# Nanobody designs against a tail assembly chaperone

The target was a tail assembly chaperone from metagenomes, possibly a single domain of it.

Target: MRKIKIEKWKSKVPKYDEGKIVGTEDKDEDLLIAFNVLIANKKPEEMPRGLDKFRTFGRLSKAFEKADETGFLELEEADYKFLKDSIEKDVPASWGMNANIMKAMEEFLDAKAEE

Starting nanobody, numbered sequentially like the target: QVQLVESGGGLVQAGDSLRLSCAASGLTSSLRRRGWFRQAPGREREFVASILWKKGSTYGTDSVKGRFAISRDNAKNTMYLQMNSLKPEDTAVYYCAANKYIFLIEAGLYWGQGTQVTVSS

Modelled complex:
Amino acid sequence: MRKIKIEKWKSKVPKYDEGKIVGTEDKDEDLLIAFNVLIANKKPEEMPRGLDKFRTFGRLSKAFEKADETGFLELEEADYKFLKDSIEKDVPASWGMNANIMKAMEEFLDAKAEE
Amino acid sequence: QVQLVESGGGLVQAGDSLRLSCAASGLTSSLRRRGWFRQAPGREREFVASILWKKGSTYGTDSVKGRFAISRDNAKNTMYLQMNSLKPEDTAVYYCAANKYIFLIEAGLYWGQGTQVTVSS
């Protein structure tokens, strides 16, 4: 079991009025946005197979929802390893310019196993 | 069970804006993530943008970053894709999609029927 503190940060995004950009506004982001990118980029052979696909993504969906309430993402070792492998192999180069994503990834990788 | 209906497509000129809508109906309480894909003639369907329904957090692919914005109106059970600074390479059939998981993976995916967007030069 790994327990990762979920910290939110502000990201500036375009503000729209009647479909036109009229400025920027702050939007809360967290670690989940990073994993959406990484999982969208996974090759089929890197995904869980058979029933394990449903079980893994069922557990991940519940873990992130619980983290919204507790502030902590709690992952079984297999699920932690699945997400860690995604970080280690497929990080977009643009993330090197984003201190918040880099900090969140490093904190995820530094999470210790708890019993 | 779940129906997704796109609207708002059409023919526009390069540089124009267009807003697509995706209305969801049926047993939608289990849908966690919704998003947009597009498919140009002769090409594979590609991911455009998604939104985590409950939190409202969004992600968009790099090729549309800064030009397209996904949003939601929870009361209308409707997702939107605001498309600005349209280019001819944005020409495609745009599909909305929804998933019971927090990721738009193949398992558990519902699809709309698509709406055509054509951008002339």

All structures and binding outcomes here are computed predictions, not measurements.

## Design 1: R to K at position 32, F to L at position 103

Predicted binding was lower than for the starting nanobody, which remained the reference. Binder R32 in CDR1 had formed a salt bridge with target E65, and binder F103 in CDR3 had nestled against target helix residues including I39, F57 and L60. The variant could not be placed reliably, leaving the cause unclear.

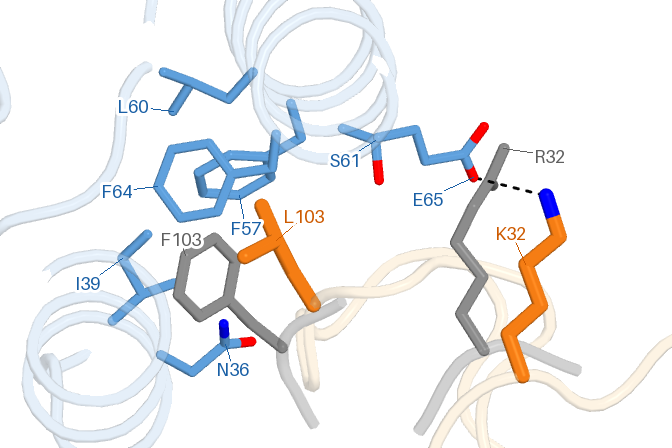
Mutations at binder positions 32 and 103 near target F57, L60 and E65, with old side chains gray, new ones orange and target residues blue. Throughout, dashed lines are the polar contacts of just the one model drawn; a bond that most other predictions lack is treated as absent in the text.

## Design 2: R to K at position 32, T to E at 58, I to R at 102, I to T at 105

The modelled complex appeared more stable, and this became the reference. Binder K32 kept the salt bridge to target E65. In CDR2, E58 turned a hydrogen bond with target K27 into a salt bridge. In CDR3, R102 lost target L32 but paired with D68, while T105 kept target F57 and lost M47. Charge pairing may have helped, though no mutation was isolated.

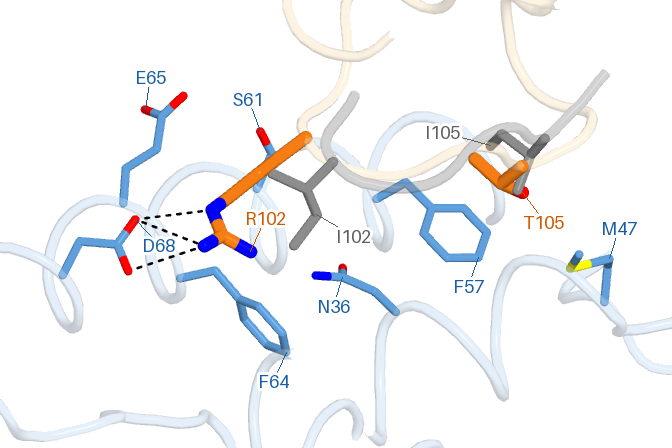
I to R at position 102 and I to T at 105, near target F57, S61 and D68.

## Design 3: R to I at position 102, F to I at 103, T to I at 105, E to Q at 106

The predicted interface was plausibly as stable as before, and the reference stood. Binder I102 lacked the salt bridge to target D68, I103 covered less surface than F103, and I105 still touched target F57. Binder Q106 gained a hydrogen bond to the backbone of target A40. Gains and losses may have cancelled.

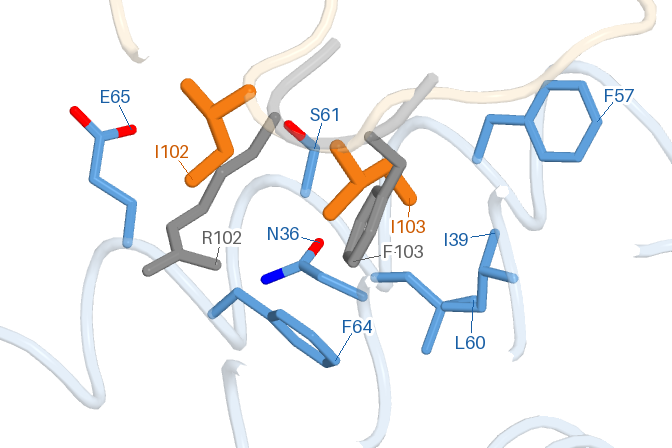
Mutations to I at positions 102 and 103, near target L60, S61 and F64.

## Design 4: E to Q at position 106

According to the model, this mutation greatly increased binding, and it was carried forward. Binder E106 had touched target P44 and M47 and paired with K53. Q106 instead hydrogen-bonded to the backbone of target A40, and binder framework residues E44 and R45 engaged target K43. An amide can donate a hydrogen bond where a carboxylate cannot, which may have seated the loop better. Design 3's other mutations had apparently masked this benefit.

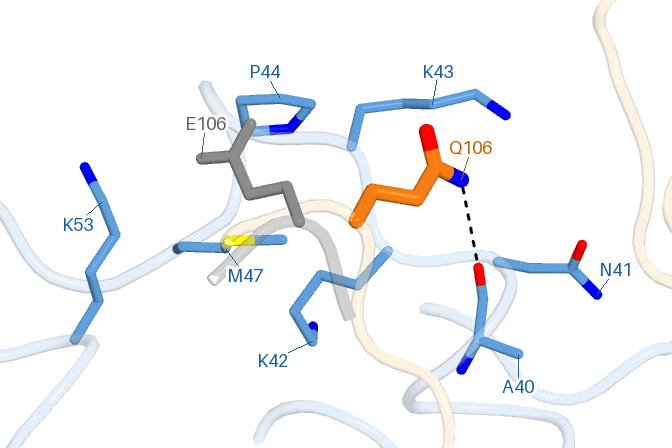
E to Q at position 106, near target A40, K43 and K53.

## Design 5: K to Q at position 100, F to L at 103

This pair probably impaired predicted binding and was dropped. Neither residue at binder position 100 contacted the target consistently. Binder L103 lost target N36, and the hydrogen bonds from binder R45, Q106 and the R102 backbone disappeared.

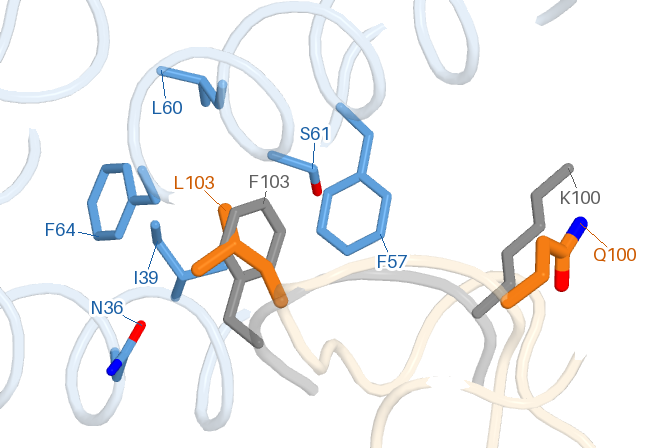
Mutations at positions 100 and 103, with target N36, F57 and F64.

## Design 6: K to M at position 32, L to T at 52, R to G at 102, A to D at 107

The prediction was sharply reduced binding, so the reference stayed. Binder M32 and G102 gave up the salt bridges to target E65 and D68, and T52 lost a marginal contact. Binder D107 paired with target K53 but left M47 and F57. The new charge pair seemingly could not repay these losses.

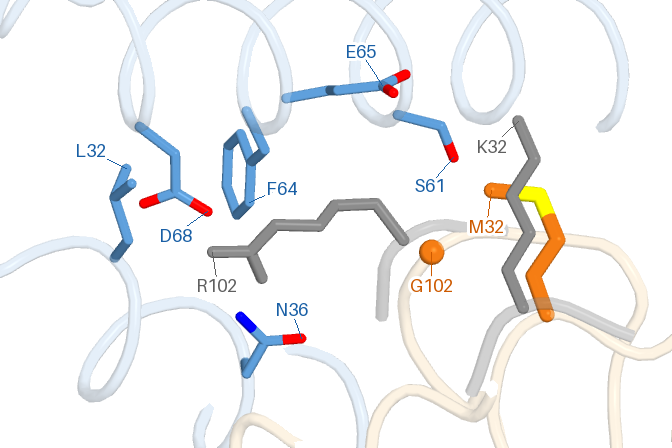
K to M at position 32 and R to G at 102, near target E65 and D68.

## Design 7: Y to R at position 101

Computed binding was much lower, and Y101 was retained. This CDR3 ring had rested on target F57, G58 and S61, whereas R101 only grazed the helix. Hydrogen bonds to target A40 and K43 also vanished. A flat ring probably suited the surface over G58 better than a flexible, charged chain.

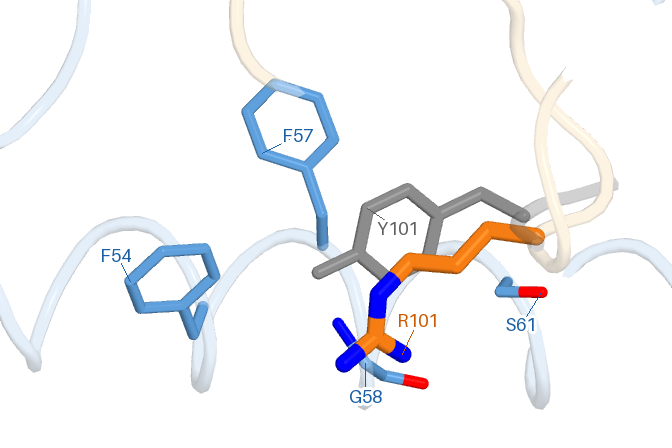
Y to R at position 101, near target F57, G58 and S61.

## Design 8: F to L at position 103

The modelled complex appeared less stable than the reference, which was kept. Binder L103 held most of the ring's contacts but lost target N36, and the hydrogen bonds to target A40 and K43 broke. The smaller side chain may have underfilled the site, which could also account for design 5.

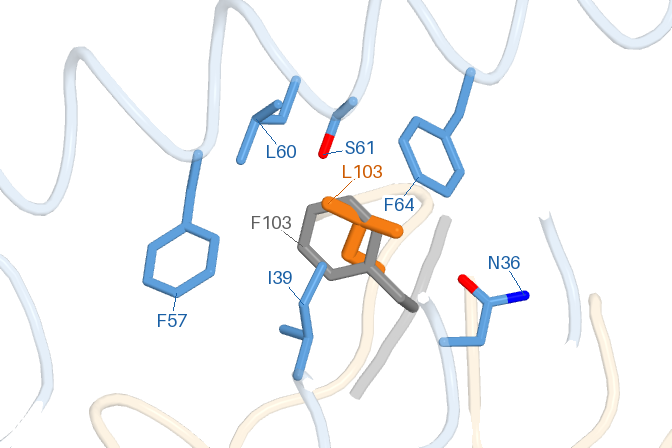
F to L at position 103, among target N36, I39, F57 and F64.

## Design 9: R to A at position 33, Y to F at 101

The predicted interface was plausibly more stable, making this the new reference. Binder R33 in CDR1 had only brushed target N36, and A33 made no lasting contact. F101 kept the same partners as Y101, suggesting the hydroxyl was dispensable. Elsewhere, binder K55 paired with target D68 and A107 reached target F54. Neither mutation could be credited alone.

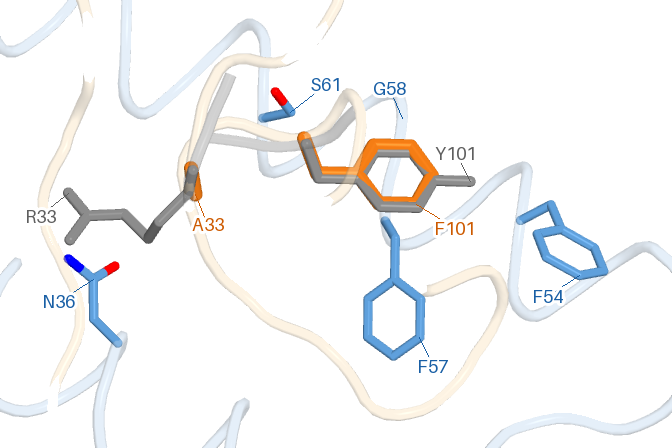
R to A at position 33 and Y to F at 101, near target N36, F57 and G58.

## Design 10: E to T at position 58

According to the model, this reversal left binding about the same, and E58 stayed. Binder T58 replaced the salt bridge to target K27 with hydrogen bonding, so either polar interaction seemed adequate.

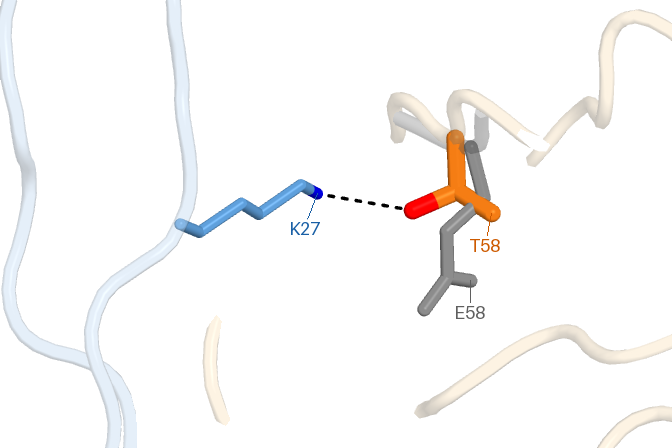
E to T at position 58, beside target K27.

## Design 11: F to Y at position 101, R to T at 102, F to Y at 103, Q to R at 106

These mutations probably impaired predicted binding severely and were discarded. Binder Y101 kept its contacts, but T102 lost target D68 and F64. Y103 brought a hydroxyl into a largely hydrophobic site, bonding to the backbone of target F57, and R106 lost the bond to target A40. Blame could not be apportioned.

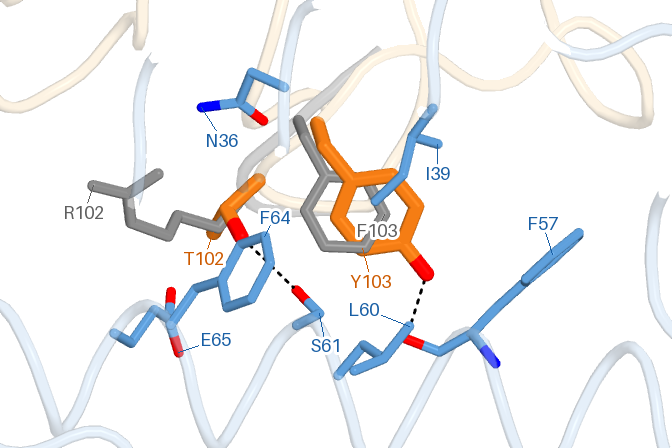
R to T at position 102 and F to Y at 103, near target F57, S61 and F64.

## Design 12: R to V at position 102, F to T at 103, L to R at 104, Q to F at 106

The prediction was greatly reduced binding, and the reference held. No trustworthy pose emerged. Binder L104 had been peripheral, but the other mutations removed side chains that engaged target D68, L60 and A40, possibly leaving CDR3 unanchored.

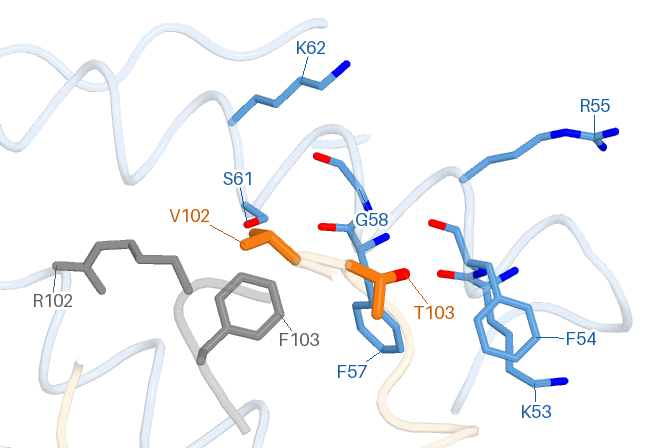
R to V at position 102 and F to T at 103, overlaid on the earlier pose near target F57, G58 and S61.

## Design 13: R to L at position 102, F to R at 103, A to D at 107, G to S at 108

Predicted binding was far lower, so nothing was kept. Binder L102 touched only target E65, and R103 put a charge against target I39, L60 and F64, probably a costly placement despite new hydrogen bonds. Binder D107 again traded packing for pairing with target K53, and S108 lost a faint contact with target F54.

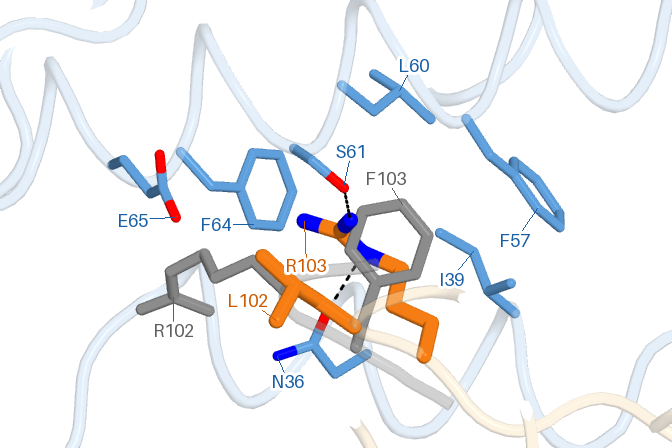
R to L at position 102 and F to R at 103, near target L60, F64 and E65.

## Design 14: Y to W at position 59, F to I at 101, R to Y at 102, L to E at 104

The modelled complex appeared much less stable, leaving the reference unchanged. Binder W59 in CDR2 spread onto target V37 and W95, but I101 lost target F57 and G58, Y102 lost target D68, and E104 hardly made contact. The pose shifted, obscuring individual effects.

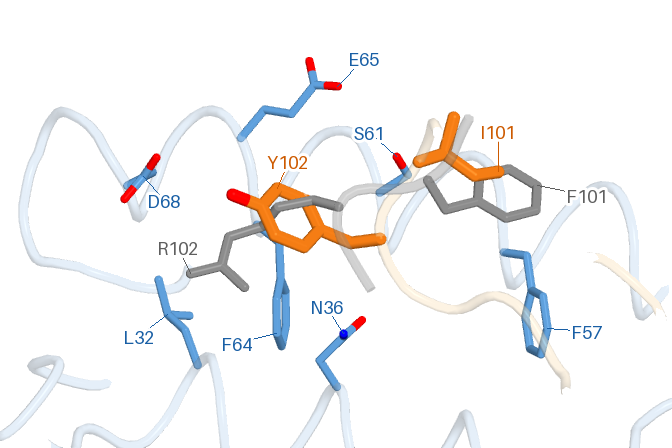
F to I at position 101 and R to Y at 102, near target F57, F64 and D68.

## Design 15: K to R at position 55

The predicted interface was plausibly as stable as before, and K55 stayed. This CDR2 residue had paired with target D68 while lying near the like-charged target K8. R55 merely rested against D68, perhaps shedding attraction and repulsion together.

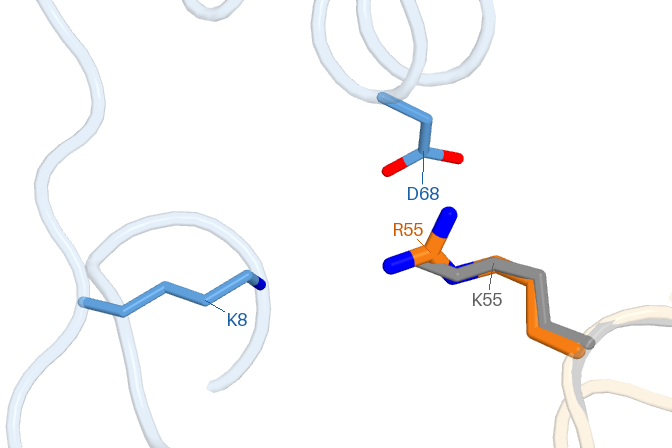
K to R at position 55, with target K8 and D68.

## Design 16: Y to M at position 59

According to the model, binding was essentially unaffected, and Y59 was kept. Binder M59 lost the packing on target I33 and N36 but hydrogen-bonded to N36 through its backbone. The ring seemed inessential here.

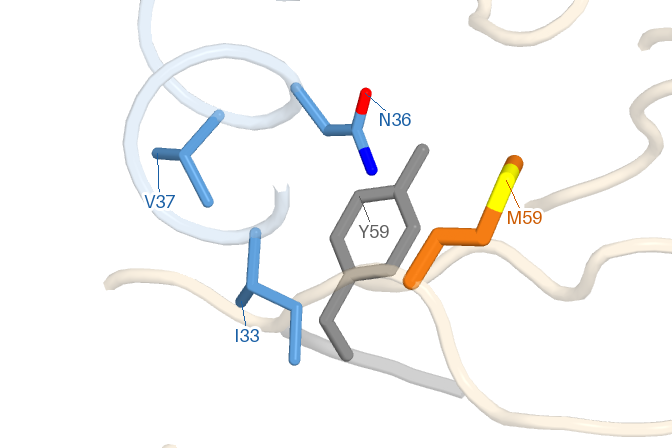
Y to M at position 59, near target I33 and N36.

## Design 17: K to N at position 32, R to N at 102

This pair probably impaired predicted binding heavily and was dropped. Binder N32 lost target E65, while N102 still bonded to target S61 but lost F64, E65 and D68. As in design 6, short or neutral replacements apparently served this acidic patch poorly.

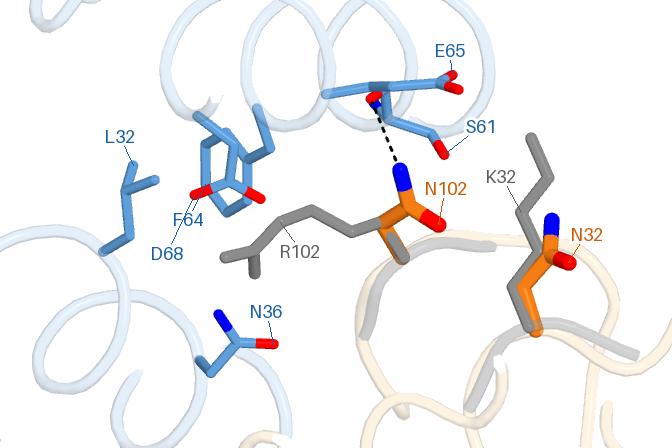
Mutations to N at positions 32 and 102, near target S61, E65 and D68.

## What the predictions favored

Design 9 was the best overall, with predicted binding far above the start and a confidently modelled interface.

Final nanobody: QVQLVESGGGLVQAGDSLRLSCAASGLTSSLKARGWFRQAPGREREFVASILWKKGSEYGTDSVKGRFAISRDNAKNTMYLQMNSLKPEDTAVYYCAANKFRFLTQAGLYWGQGTQVTVSS

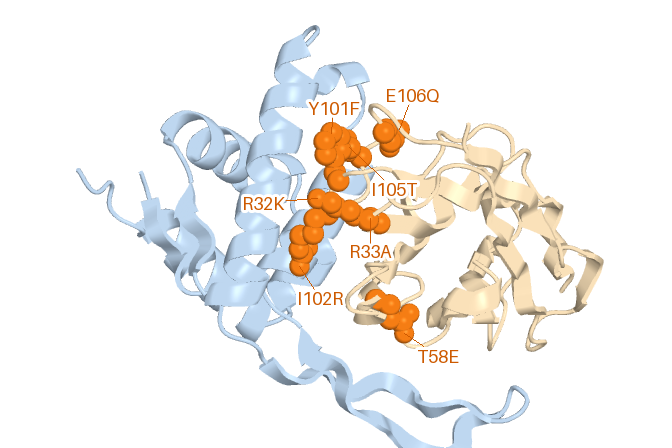
The final complex, target pale blue and binder pale orange, with mutated side chains as orange spheres.

The predictions favored a CDR3 with F103 against target I39, F57, L60 and F64, an aromatic residue at 101 over target G58, and Q106 bonding to the backbone of target A40, the clearest single gain. Beside these, they favored positive side chains at binder positions 32 and 102 facing target E65 and D68, and a small nonpolar A107, although those preferences came from combined mutations. Binder positions 55, 58 and 59 tolerated the alternatives tried.

The choices to avoid were L at 103, R at 101 and E at 106, and probably also a charge at 103 or removing the positive charges at 32 and 102 together. A salt bridge to target K53 was not worth pursuing at the expense of packing or the bond to target A40.